Q: What surface does this nanobody cover on its target, a PqqD family protein from Sphingomonas?

A: It lies along a strand of the target and reaches onto the neighbouring helices, using its CDR3 loop. The structures and outcomes described here are a model's predictions, plausible but never checked by measurement.

Q: Here are the sequences, each numbered straight through, without an antibody numbering scheme.

Target: MPDDNPDDVIVARGGSLMEAQTGHEMVGLQIESGVCFGFNRTAYRIWQLVEQPISLERLCRVLSDEFAVDPSVCLLDVHALIDELARDGLVILSCRS

Starting nanobody: QVQLQESGGGLVQPGGSLRLSCAASGSILSIDAIGWYRQAPGKQREQVATISSGGSTNYADSVKGRFTISRDNAKNTVYLQMNSLKPEDTAVYYCNAWFFRGGYWRQGSWGQGTQVTVSS

The first variant is G102R, in CDR3, where the glycine only grazes the target's L81. Can you tell me whether it makes a weaker binder?

A: Not weaker; it is predicted to be stronger. R102 forms a salt bridge with the target's D77 and a backbone hydrogen bond to E84, although the binder's R101 loses its salt bridge to E84. A positive charge probably suits this acidic helix. This becomes the working design.

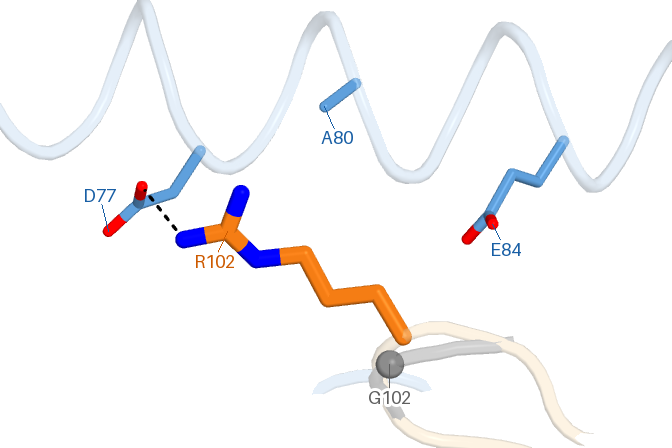
G102R near the target's D77, A80 and E84, with the old side chain gray, the new one orange and target residues blue. Each close-up shows one of several predicted models, with close polar atoms joined by dashes; a bond that most other predictions lack is treated as absent in the text.

Q: Next come G103A and R106K. G103 makes a backbone hydrogen bond with the target's N40, and R106 rests on V35, F37 and D88. Would you expect the pair to help engagement?

A: Yes, it should help, and both mutations carry forward. A103 keeps the backbone bond, while K106 stays on V35 and F37 and forms a salt bridge with D88. The binder's S109 also meets the target's G34. The charge pairing may contribute, but neither mutation is isolated.

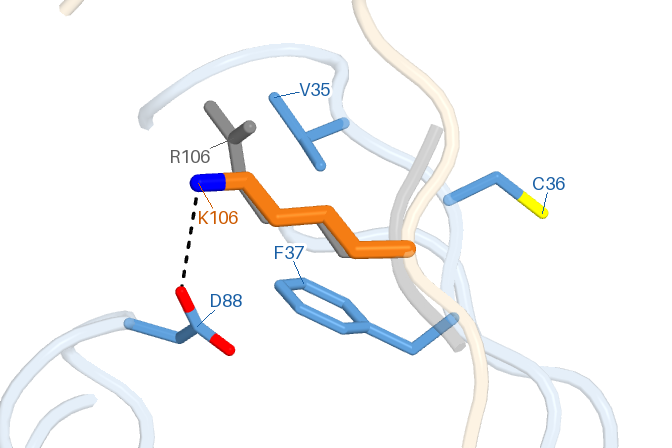
R106K beside the target's V35, F37 and D88.

Q: Y104 sits among the target's F37, F39, A43, E84, L85, D88 and L90, hydrogen bonding to D88 and the backbone of E84 and L85. W105 covers V27, C36, F37 and G38, and pairs with the G38 backbone. Is Y104Q with W105I likely to harm binding?

A: Yes, likely very harmful. The model cannot place this variant reliably. Removing both aromatic rings probably strips away much of the hydrophobic contact.

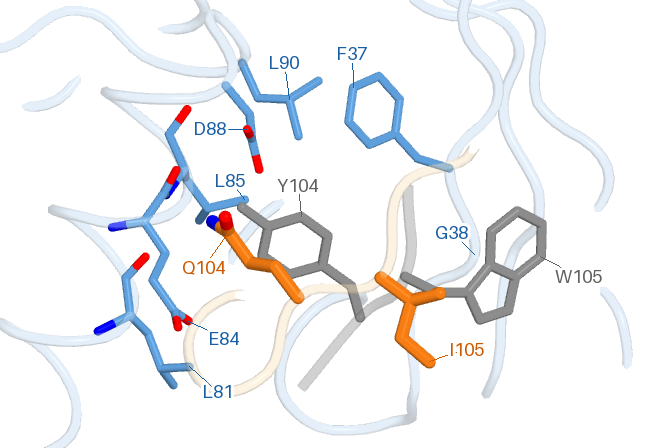
Y104Q and W105I overlaid on the earlier design's pose, near the target's F37, G38, L85 and D88.

Q: Y104L changes that same tyrosine, and S109H replaces the serine against the target's G34. Do they make a weaker binder?

A: Yes, far weaker in the prediction, with no dependable binding position. Leucine is hydrophobic but lacks tyrosine's reach and hydroxyl, which may matter, though the histidine could share the blame.

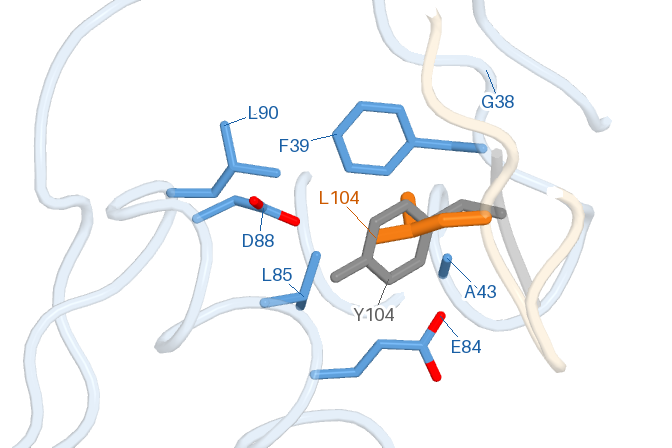
Y104L among the target's F39, A43, L85 and D88.

Q: Now take L29S, R102G, A103H and K106R. The binder's L29, in CDR1, has no lasting contact. R102 now lies on the target's L81 and E84, A103 bonds to N40, and K106 pairs with D88. Would you expect these to help?

A: No, they should hinder engagement. S29 makes no steady contact either, and G102 only brushes N40. H103 adds a hydrogen bond to N40 and packs on N40, T42 and L81, while R106 keeps the salt bridge. The binder's S109 leaves G34. With gains and losses mixed, the contacts give no clear explanation.

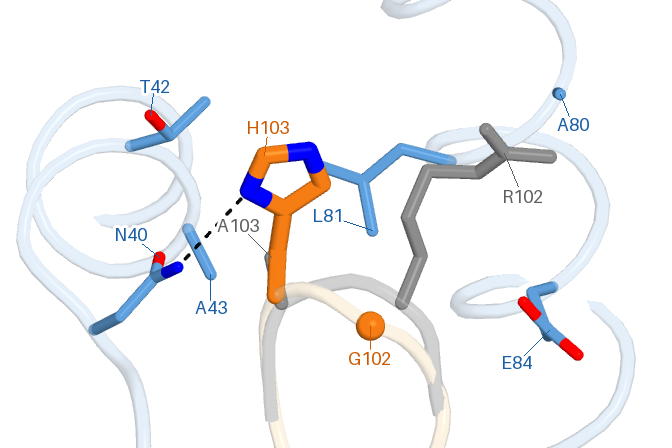
A103H and R102G near the target's N40, T42, L81 and E84.

Q: R101 leans on the target's E84 and forms a salt bridge with D88, as K106 also does. Is R101G with K106R likely to be harmful?

A: Yes, likely very harmful, and the predicted arrangement becomes uncertain. Earlier designs engaged the target with arginine at 106, so suspicion falls on losing R101's charge and packing.

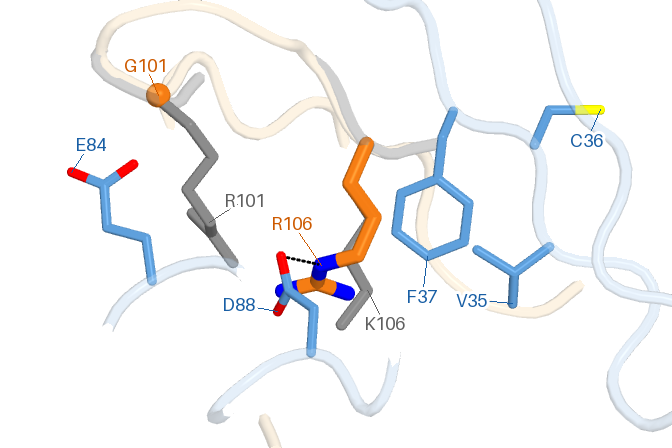
K106R and R101G near the target's F37, E84 and D88.

Q: What about Y104T alone, replacing the tyrosine between the target's strand and helices? Is that a weaker binder?

A: Yes, it is predicted to be much weaker. Threonine touches only the target's F39, and the hydrogen bonds to E84, L85 and D88 disappear. It has a hydroxyl but is apparently too short to fill the pocket or reach those partners.

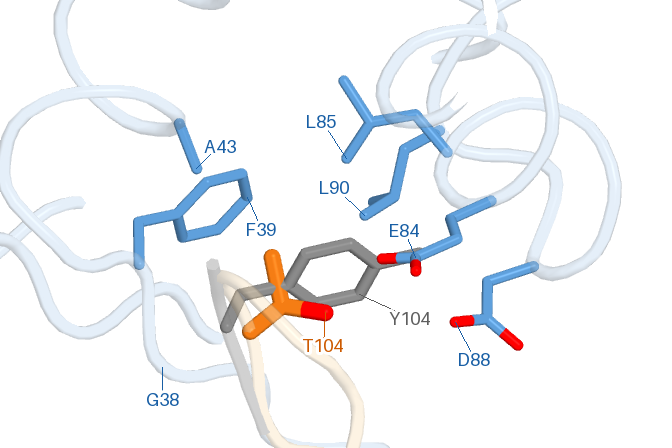
Y104T among the target's F39, E84, L85 and D88.

Q: Consider R102G, A103N, K106I and G108D. R102 contacts the target's L81 and E84, A103 bonds to N40, K106 touches V35, F37 and D88, and G108 skims V35. Would you expect this set to help?

A: Yes, it should help, and it becomes the working design. N103 keeps the backbone bond, adds another hydrogen bond to the target's N40, and packs on N40 and L81. I106 lies against F37 and D88, while G102 and D108 make only glancing contact. The binder's Y104 trades F37 for L81. Added polar contact and packing may outweigh the lost salt bridge at 106, but no mutation can take sole credit.

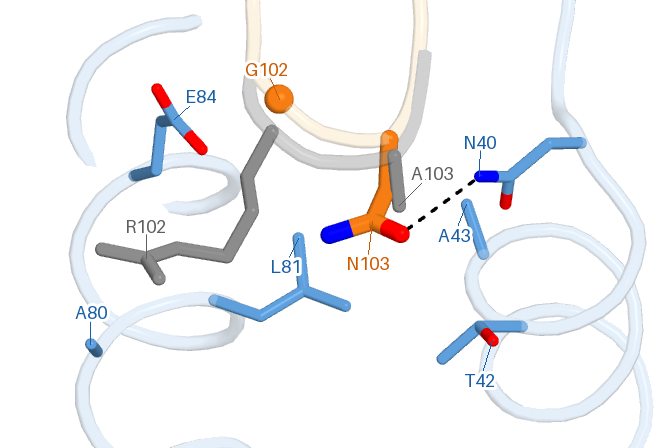
A103N and R102G near the target's N40, L81 and E84.

Q: Is I106S, replacing that isoleucine on the target's F37 and D88, likely to be harmful?

A: Yes, likely very harmful. Serine still touches F37 but loses D88, and the binder's Y104 regains F37 while losing L90. Arginine, lysine and isoleucine all reached D88, so side-chain size seems to matter here.

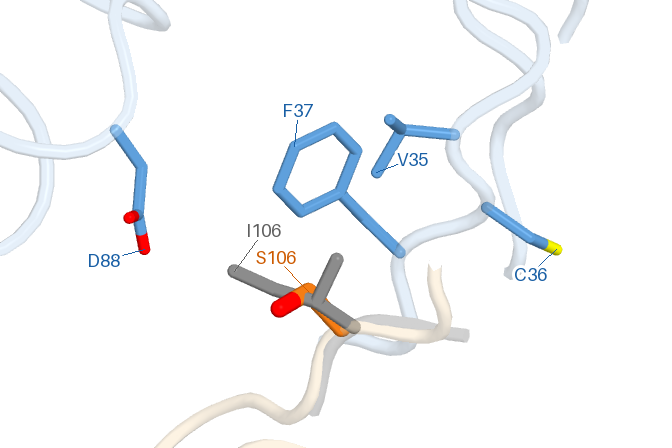
I106S beside the target's F37 and D88.

Q: The next variant combines L29A, G102P, N103H and I106R. L29 has no steady partner, G102 brushes the target's N40 and E84, N103 holds N40 and L81, and I106 covers F37 and D88. Is it weaker?

A: Yes, far weaker by prediction, with no trustworthy placement. H103 and R106 have appeared together in a variant that docked, so proline may be distorting the loop, though that is only an inference.

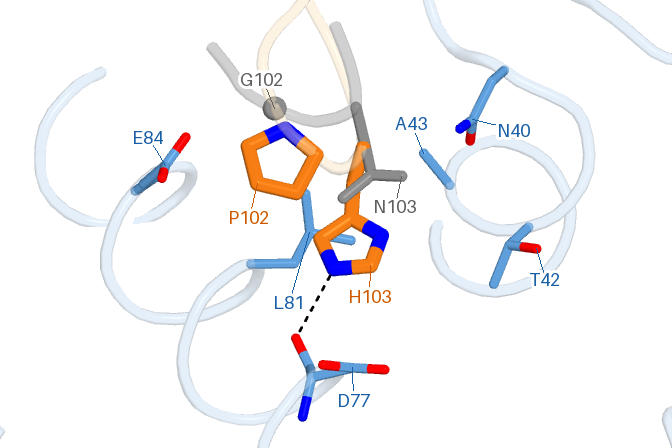
N103H and G102P near the target's N40, L81 and E84.

Q: Would you expect R101K with I106M to help? R101 contacts the target's E84 and D88, and I106 contacts F37 and D88.

A: No, they should hinder engagement. K101 keeps the D88 salt bridge but loses the packing on E84. M106 adds V35, and the binder's Y104 regains F37 but loses its bond to the L85 backbone. Charge alone may not replace arginine, although methionine could also be responsible.

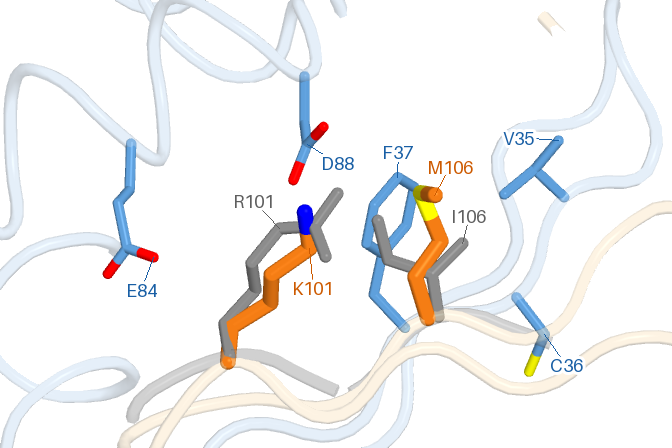
I106M and R101K near the target's V35, F37, E84 and D88.

Q: Q107 makes a backbone hydrogen bond with the target's C36. Is Q107I likely to be harmful?

A: Yes, likely very harmful. The backbone bond survives, and the only contact lost is between the binder's S109 and the target's G34. That hardly explains so large a drop.

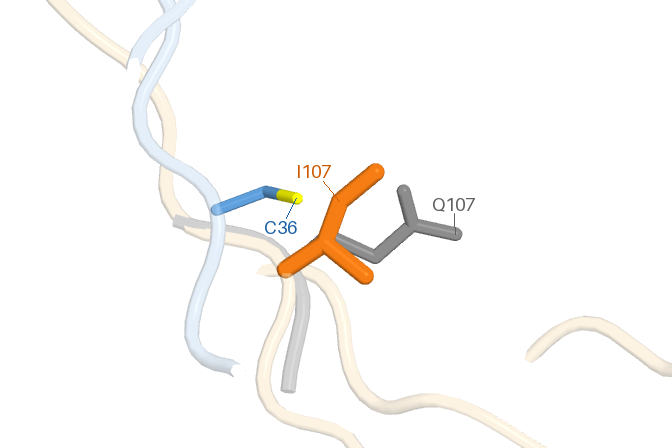
Q107I beside the target's C36.

Q: W105 spreads over the target's V27 and C36 to G38, with I106 next door on F37 and D88. Do W105L and I106L make a weaker binder?

A: Yes, a much weaker one in the model, which finds no convincing fit. Leucine probably cannot cover the strand as tryptophan's broad ring does, but the mutation at 106 may contribute.

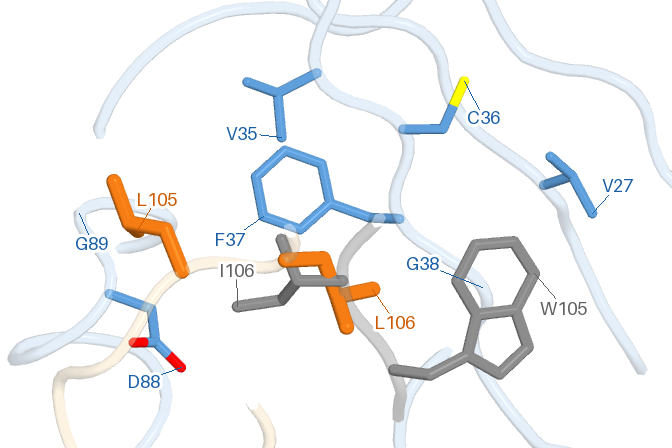
W105L and I106L overlaid on the earlier design's pose, near the target's V27, C36, F37 and D88.

Q: N103 hydrogen bonds to the target's N40 and packs on N40 and L81. Would you expect N103Y to help?

A: No, predicted engagement is about the same, so the working design keeps asparagine. Y103 retains the backbone bond, loses the additional bond to N40 and gains packing on T42. Those changes plausibly cancel.

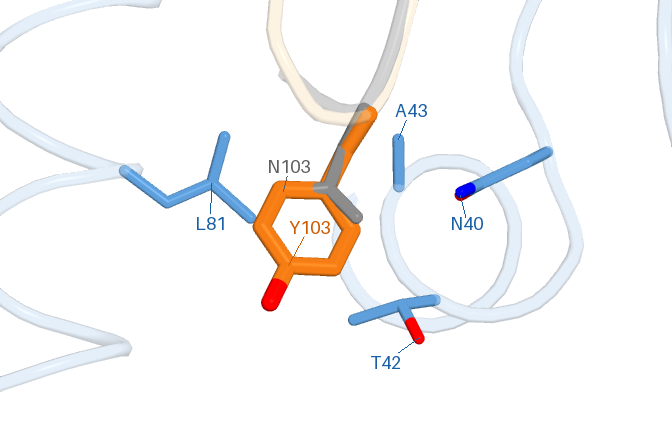
N103Y near the target's N40, T42 and L81.

Q: Is R101N with Q107F likely to be harmful? The arginine meets the target's E84 and D88, and the glutamine pairs with the C36 backbone.

A: Yes, likely very harmful, leaving the binding position in doubt. Asparagine cannot form the salt bridge, and 107 has already responded badly to a hydrophobic replacement, so either could be the cause.

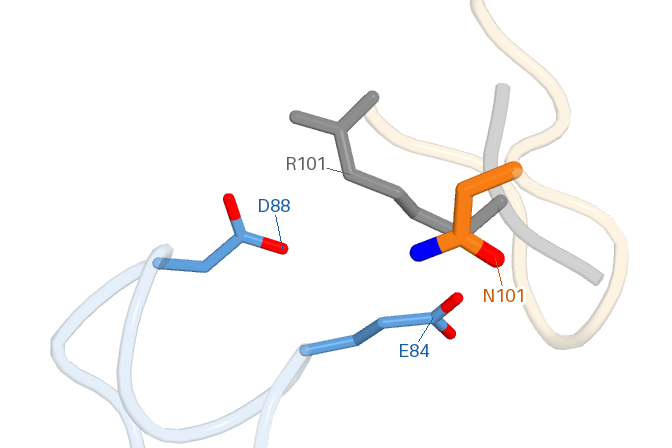
R101N beside the target's E84 and D88.

Q: Does R101D alone, replacing that arginine against the target's E84 and D88, make a weaker binder?

A: Yes, it is predicted to be far weaker, with no reliable docking. Aspartate would put a negative charge beside acidic residues, presumably turning attraction into repulsion.

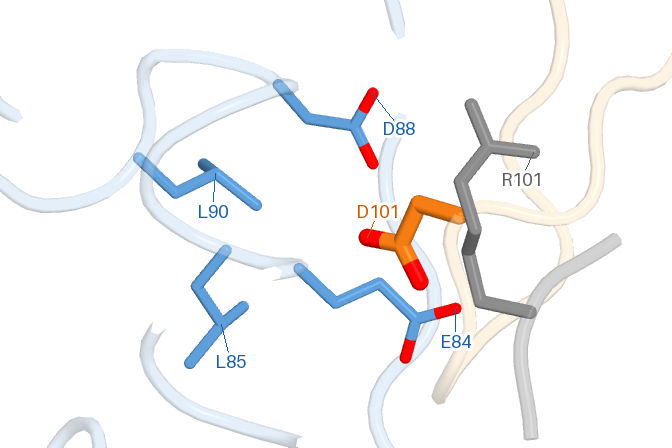
R101D overlaid on the earlier design's pose, near the target's E84 and D88.

Q: Take N103H, Y104T, W105M and S109D. N103 holds the target's N40, Y104 fills the pocket by F39 and L85, W105 covers the strand, and S109 touches G34. Would you expect these to help?

A: No, they should greatly hinder engagement, and the model settles on no clear arrangement. Y104T was very damaging alone, and losing the tryptophan may compound that.

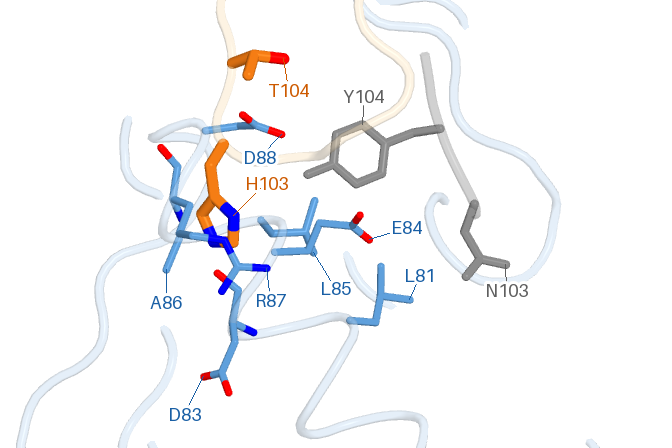
Y104T and N103H overlaid on the earlier design's pose, near the target's L81, E84, L85 and D88.

Q: Which design comes out best overall?

A: The working design, which differs from the start by G103N, R106I and G108D, with position 102 back at glycine. It is predicted to bind far better than the starting nanobody, and its interface is modelled with confidence.

Final nanobody: QVQLQESGGGLVQPGGSLRLSCAASGSILSIDAIGWYRQAPGKQREQVATISSGGSTNYADSVKGRFTISRDNAKNTVYLQMNSLKPEDTAVYYCNAWFFRGNYWIQDSWGQGTQVTVSS

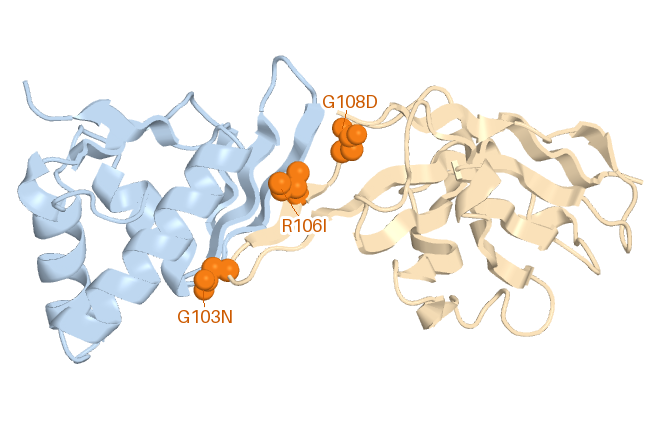
The final complex, with the target pale blue, the binder pale orange and side chains that differ from the start as orange spheres.

Q: So what does this target want from a binder?

A: The predictions favor a CDR3 whose backbone pairs with the target's N40, G38 and C36 through binder positions 103, 105 and 107. They favor tyrosine at 104, filling the hydrophobic pocket while hydrogen bonding to the helix, and arginine at 101 against the acidic E84 and D88. Tryptophan at 105 looks important, though it is never replaced alone. Position 106 suits a substantial side chain over F37 and D88, with isoleucine in the best design. Position 103 accepts asparagine or tyrosine, and 107 is best left as glutamine.

They argue against shrinking the aromatic residues, removing or reversing the charge at 101, serine at 106, isoleucine at 107 and, less certainly, proline at 102.